# Design review: a nanobody against vaccinia virus glutaredoxin-1

The starting design was this nanobody: QLQLVESGGGLVQAGGSLRLSCTASGSVTFMGWFRQGPGKEREFVAVIFILDGDPYYVDSVKGRFTISRDNAKNTLYLQMNSLKSEDTAVYYCAAISGSIFSGYYWGKGTRVTVSS

Its target was vaccinia virus glutaredoxin-1: MAEEFVQQRLANNKVTIFVKYTCPFCRNALDILNKFSFKRGAYEIVDIKEFKPENELRDYFEQITGGRTVPRIFFGKTSIGGYSDLLEIDNMDALGDILSSIGVLRTC

A model of the two together, with the target as the first chain:
Amino acid sequence: MAEEFVQQRLANNKVTIFVKYTCPFCRNALDILNKFSFKRGAYEIVDIKEFKPENELRDYFEQITGGRTVPRIFFGKTSIGGYSDLLEIDNMDALGDILSSIGVLRTC
Amino acid sequence: QLQLVESGGGLVQAGGSLRLSCTASGSVTFMGWFRQGPGKEREFVAVIFILDGDPYYVDSVKGRFTISRDNAKNTLYLQMNSLKSEDTAVYYCAAISGSIFSGYYWGKGTRVTVSS
Repeated sequence: MAEEFVQQRLANNKVTIFVKYTCPFCRNALDILNKFSFKRGAYEIVDIKEFKPENELRDYFEQITGGRTVPRIFFGKTSIGGYSDLLEIDNMDALGDILSSIGVLRTC
Repeated sequence: QLQLVESGGGLVQAGGSLRLSCTASGSVTFMGWFRQGPGKEREFVAVIFILDGDPYYVDSVKGRFTISRDNAKNTLYLQMNSLKSEDTAVYYCAAISGSIFSGYYWGKGTRVTVSS
């Protein structure tokens, strides 16, 4: 089930991003996140091709986050939305502080 | 288009408390508090995401400040306890719009002065 597929990958102190590698917005989101050094096990990129049927997964994203597009990004168990939301958080100079606050970044 | 109105700032002695409020005029995906102290750049304080999200705080306020939201009133709160002189700043509410043309927005700010 789509719920199990998503929820198994979410955890406190973890960033999870669901992507389709053919999507340019997904690549742009990864470029933003790759600026940071994550602790082992604190960052997971999930290719949505691993789940079939894809529309069932997208319907679940819409149900729990209000959006069905990828990238679909979670800080801990909380959805932050997609690429445009991530970009705006980064533009506010808040992204590093938020990631540090949830304990996902390496200290050295 | 999105309007943010802050209130609750004032003068308080060190060790005291204040509660800030911010009401948004429209749909948002995230709300938070930032501050700008005298001669300093604006810095992140606390944020909360719209769908039952956990709060996140800058390290210097953890354990002293609590962010919360009343979704029915579209209002964000910041409870500030154990205030220090270093907390003296103009506090800005910030939000990311949930509209088709996303953008981020700032309130006009509310001044907090912590006297020693």

All structures and binding outcomes here were computed, not measured. Residues are numbered sequentially along each chain, not by an antibody scheme.

The nanobody sat across a largely hydrophobic patch. Its Phe30, Phe34, Ile96, Tyr104 and Trp106 surrounded Met92 on a target helix, while its Phe44, Val47 and Tyr56 covered target Ile98. Binder Phe49 spanned the target's strand residues Thr78 and Ile80 and its helical Ile89.

## The Met92 patch and the neighbouring strand

The first variant changed Thr29 to Asn, Ser97 to Asp and Tyr104 to Ser. Thr29 had grazed target Asp85, Ser97 had no stable contact, and Tyr104 had rested on target Asn91 and Met92. Under these substitutions, the predicted interface became slightly stronger, and they were kept. Ser104 still touched Met92 and made a backbone hydrogen bond to target Glu88, which may have offset losing the ring.

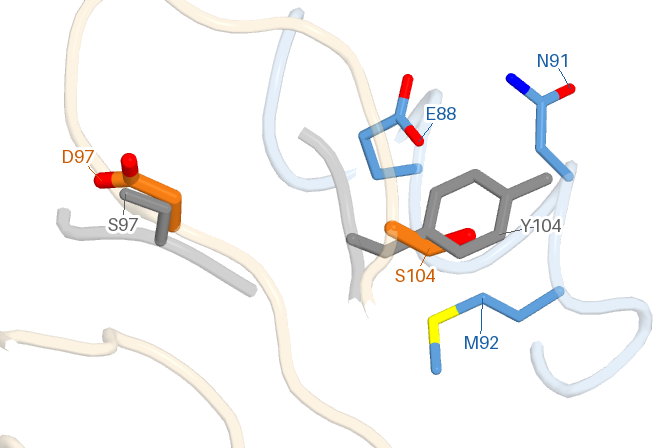
Tyr104 to Ser and Ser97 to Asp with target Glu88, Asn91 and Met92; old side chains are gray, new ones orange and target residues blue. These views use one predicted model apiece and draw its polar contacts as dashes; the text counts only contacts that most of the models share.

Next came Ile96 to Tyr, Gly103 to Arg and Ser104 to Arg. Ile96 had nestled against target Glu88, Ile89 and Met92; Gly103 had brushed Glu88, and Ser104 had bonded to it. It seemed that these changes left predicted affinity far lower, and they were dropped. No reliable pose emerged, so crowding by tyrosine was only a possibility.

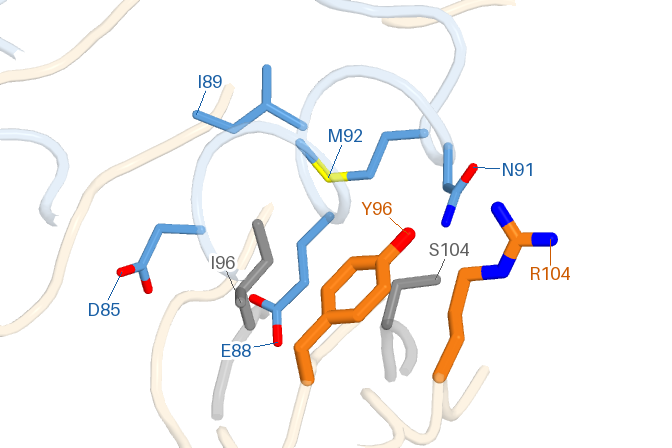
Ile96 to Tyr and Ser104 to Arg with target Glu88, Ile89 and Met92.

Phe49 to Trp, Leu51 to Arg and Ser102 to Ala replaced the strand-spanning ring, a contact with target Thr65 and a faint one with target Glu88. For this variant, computed affinity improved, making it the best design so far. Trp49 additionally reached target Phe75 and Ile98, Arg51 hydrogen-bonded to the Thr65 backbone, and Ala102 met target Ser84 and Asp85. The larger ring plausibly covered the hydrophobic surface better, though no substitution was tested alone.

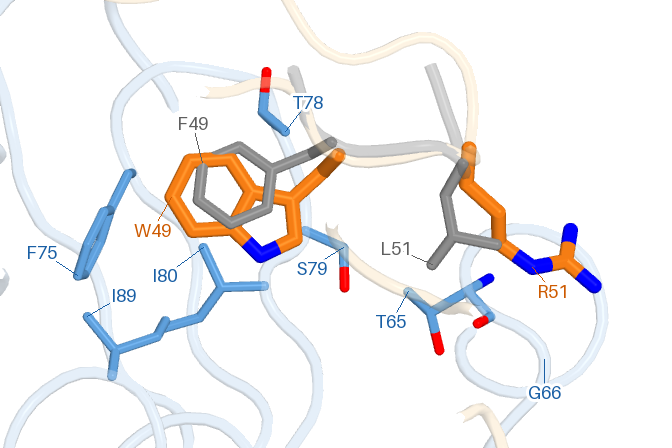
Phe49 to Trp and Leu51 to Arg with target Thr65, Phe75, Thr78, Ile80 and Ile89.

Asn29 to Tyr and Ala94 to Tyr enlarged residues that had skimmed target Asp85 and Met92, while Ile96 to His altered the contact with target Ile89. The modelled interface became far weaker, and the variant was discarded. Its pose was uncertain; added bulk or a polar ring against hydrophobic residues could have been responsible.

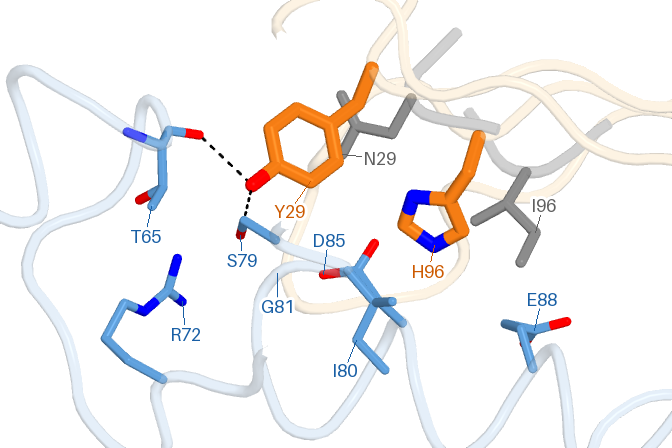
Asn29 to Tyr and Ile96 to His with target Ile80, Asp85 and Glu88.

Another variant combined Phe30 to Met, Ile100 to Pro and Gly103 to Arg. Phe30 had leaned on target Met92, and the others had grazed target Ser84 and Glu88, respectively. Predicted affinity appeared far higher, and all three were carried forward. Met30 retained the Met92 contact, Pro100 made a backbone hydrogen bond to Ser84, and binder Asn29 gained a bond to the target's Ile80 backbone. A flexible methionine and a stiffer loop may together have improved the fit.

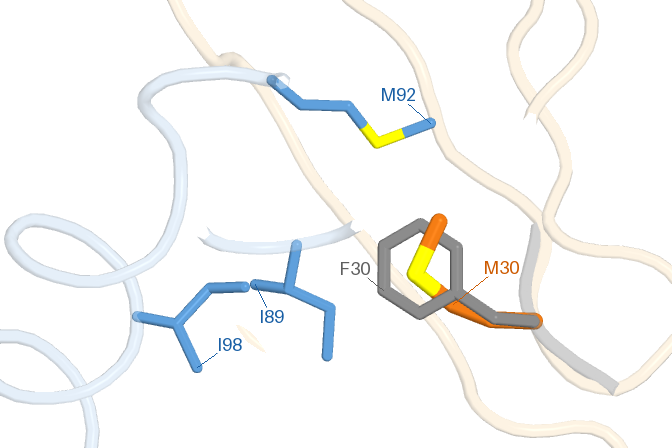
Phe30 to Met with target Ile89, Met92 and Ile98.

## Around target Thr78, Ile80 and Ile89

Asp54 to Glu, Ser99 to Ala and Phe101 to Val followed. Asp54 and Phe101 had only brushed target Thr78 and Ser84, and Ser99 had no lasting partner. Computed affinity held roughly steady, so the best design so far stood. Binder Asp52 gained a hydrogen bond to Thr78 while Trp49 lost some packing, perhaps an even trade.

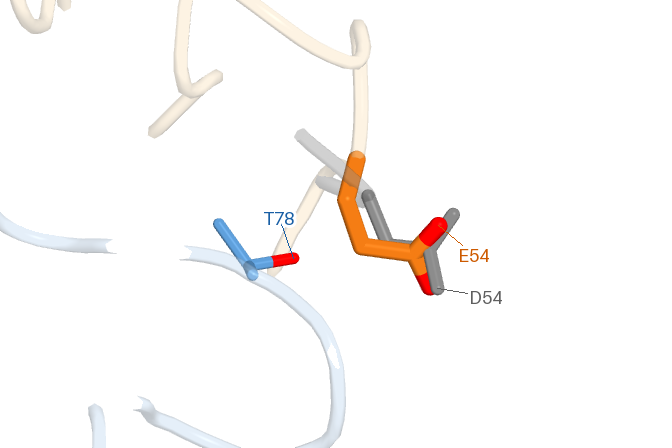
Asp54 to Glu with target Thr78.

The next substitutions were Asn29 to Arg, Trp49 to Lys and Tyr56 to Phe. Asn29 had hydrogen-bonded to target Ile80 and Asp85, Trp49 had bridged strands and helices, and Tyr56 had covered target Ile98, Ser101 and Ile102. The predicted interface became far weaker, and none was kept. Arg29 formed a salt bridge with Asp85 and Phe56 stayed well packed, but Lys49 retained only Ile80 and added a bond to the target's Ser79 backbone. The new polar contacts probably could not replace tryptophan's broad surface.

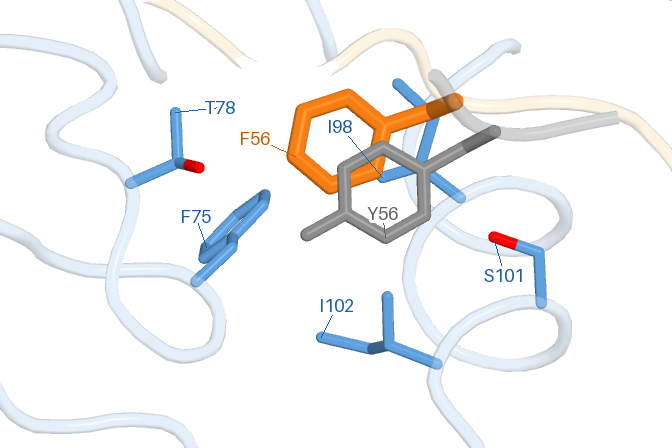
Tyr56 to Phe with target Phe75, Ile98, Ser101 and Ile102.

Trp49 to Met came with Val47 to Ile, Asp97 to His and Phe101 to His. Val47 had rested on target Ile98, and the last two had skimmed target Asp85 and Ser84. These substitutions seemed to leave modelled affinity lower and were set aside. Ile47 kept its contact, but Met49 reached only target Thr78 and Ile80, again suggesting that ring coverage mattered.

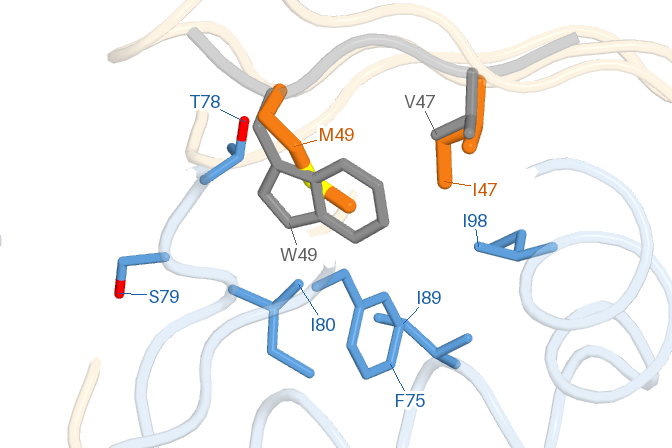
Trp49 to Met and Val47 to Ile with target Thr78, Ile80 and Ile98.

Ile96 to Lys altered the residue against target Ile89 and Met92, alongside Asp52 to Asn, Phe101 to Leu and Arg103 to Lys at marginal contacts with target Thr78, Ser84 and Glu88. Predicted affinity declined sharply, and the variant was rejected. No dependable pose was found, but burying a charge at position 96 was a plausible cause.

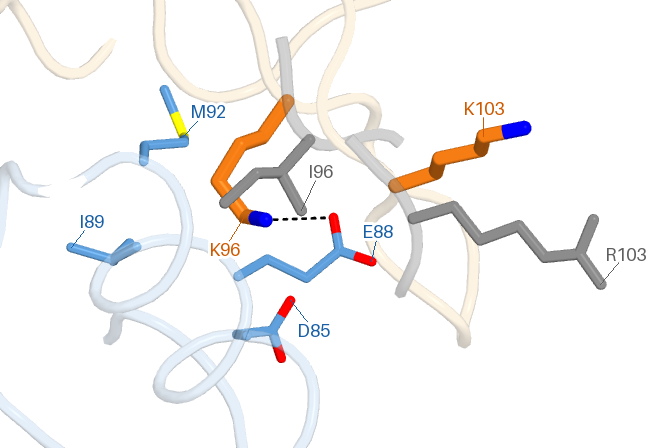
Ile96 to Lys and Arg103 to Lys with target Glu88, Ile89 and Met92.

Trp49 to Tyr was combined with Gly53 to Asn, beside target Thr78, and Pro100 to Ser, at the bond to target Ser84. The computed interface became weaker, and the best design so far stood. Ser100 preserved the backbone bond, whereas Tyr49 touched only target Thr78 and Ile80. A smaller aromatic ring may have been insufficient.

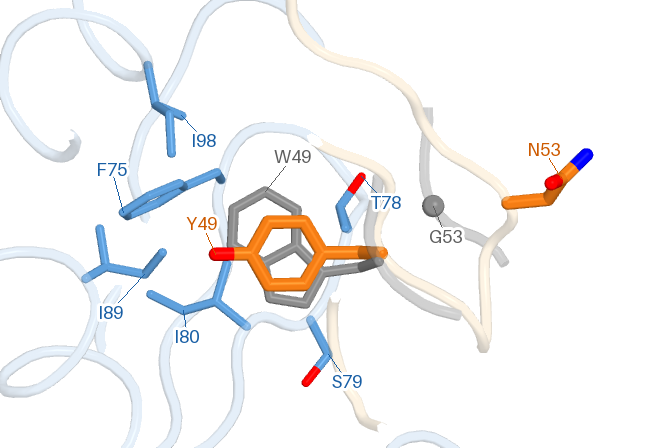
Trp49 to Tyr and Gly53 to Asn with target Thr78, Ile80 and Ile89.

Asn29 to Leu, Ala95 to Tyr and Ile96 to Val replaced, respectively, the hydrogen-bonding partner of target Ile80 and Asp85, a slight contact with target Met92, and a firmer one with target Ile89. Predicted affinity appeared far lower, and the changes were dropped. Leu29 touched Asp85 without either bond, Val96 missed Ile89, and Tyr95 found no stable partner. Both the lost bonds and the lost packing probably contributed.

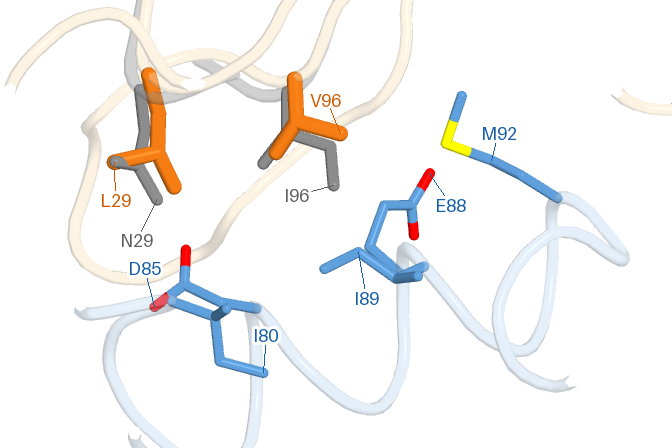
Ile96 to Val and Asn29 to Leu with target Ile80, Asp85 and Ile89.

## The binder loops at the rim

Asp54 to Glu, Pro55 to Thr, Asp97 to Pro and Phe101 to Val came next. Pro55 had no steady contact, and the others had grazed target Thr78, Asp85 and Ser84. Modelled affinity declined, and the variant was not kept. The new residues added no contacts and binder Asn29 lost its hydrogen bonds, possibly because proline reshaped the neighbouring loop.

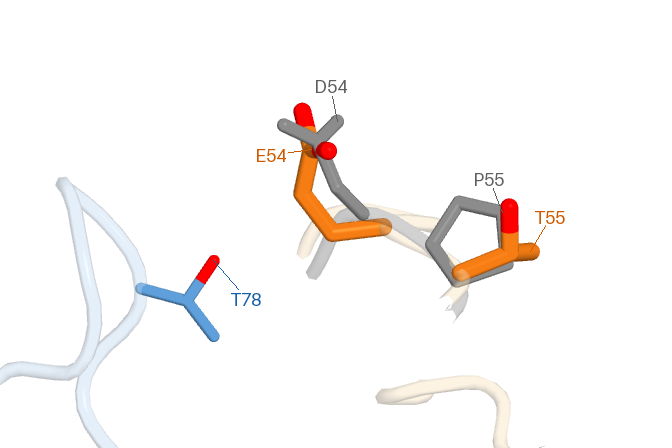
Asp54 to Glu and Pro55 to Thr with target Thr78.

Pro100 to Leu, Arg103 to Val and Ser104 to His changed the loop that had bonded to target Ser84 and Glu88. The predicted interface became neither clearly stronger nor weaker, leaving the best design so far in place. Leu100 and His104 preserved those bonds, suggesting that contacts made largely through the backbone tolerated different side chains.

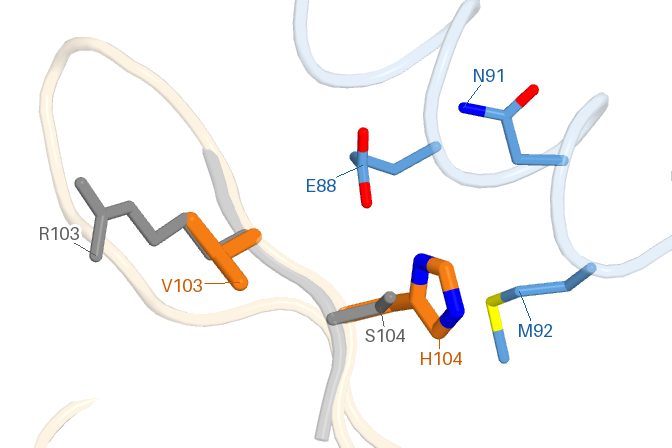
Ser104 to His and Arg103 to Val with target Glu88, Asn91 and Met92.

Another variant carried Arg51 to Ile, Asp52 to His, Tyr56 to Asn and Arg103 to His. Arg51 had by then bonded to the backbone of target Gln63 and Ile64, Tyr56 had covered target Ile98 and Ile102, and the others had made only glancing contact. Computed affinity appeared lower, and none was retained. His52 and Asn56 hydrogen-bonded to target Ser79 and Ser101, apparently too little to replace arginine's bonds and tyrosine's packing.

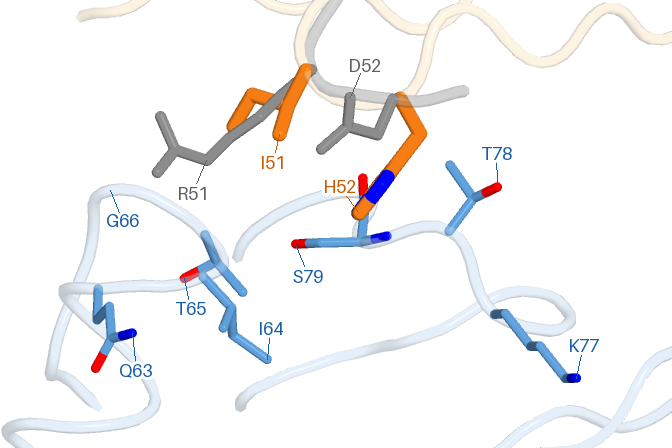
Arg51 to Ile and Asp52 to His with target Gln63, Ile64, Thr65 and Ser79.

Asp54 to Glu, Pro55 to Thr and Phe101 to Val returned with Gly98 to Asp; the old residues had at most brushed target Thr78 and Ser84. Predicted affinity improved, and all were kept. Binder Asp52 gained a hydrogen bond to Thr78, but Asp98 had no stable contact, Trp49 lost some packing and Pro100 lost its bond. The contacts did not explain the gain. Comparison with the Asp97 to Pro variant pointed to binder positions 97 and 98, perhaps through loop shape or charge.

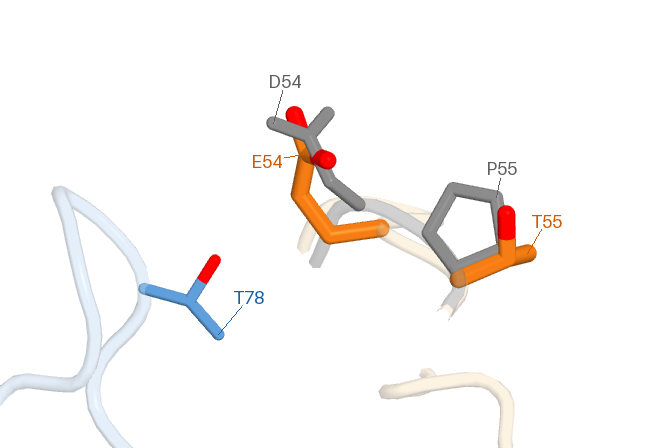
Asp54 to Glu and Pro55 to Thr with target Thr78.

## The whole interface

That last variant was the best overall, confidently modelled and predicted to bind far better than the start: QLQLVESGGGLVQAGGSLRLSCTASGSVNMMGWFRQGPGKEREFVAVIWIRDGETYYVDSVKGRFTISRDNAKNTLYLQMNSLKSEDTAVYYCAAIDDSPVARSYWGKGTRVTVSS

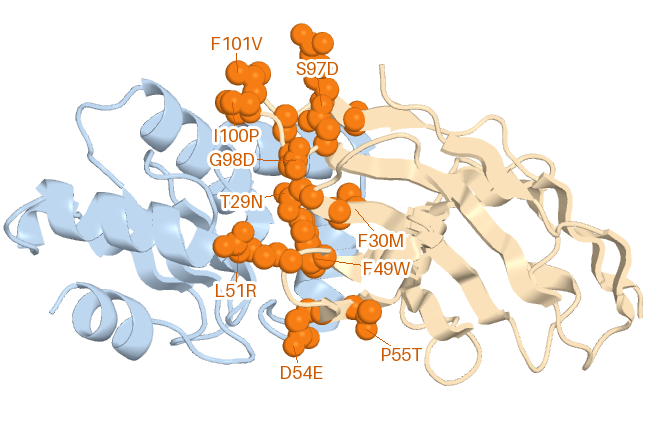
The final complex, with the target pale blue, the binder pale orange and side chains that differ from the start as orange spheres.

The predictions favored a hydrophobic centre: binder Met30, Phe34, Ile96 and Trp106 around target Met92, binder Phe44, Val47 and Tyr56 over target Ile98, and a broad Trp49 across target Thr78, Ile80 and Ile89. Around it, they favored side chains that hydrogen-bond to the target backbone, as binder Asn29 and Arg51 did, and a loop whose own backbone meets target Ser84 and Glu88.

Binder positions 54, 100, 101, 103 and 104 tolerated some variety. The predictions disfavored variants that put an aromatic, charged or shorter residue at 96, shrank Trp49, replaced Asn29 or Asp97, or removed Arg51 and Tyr56 together, although each of these changes came with other substitutions.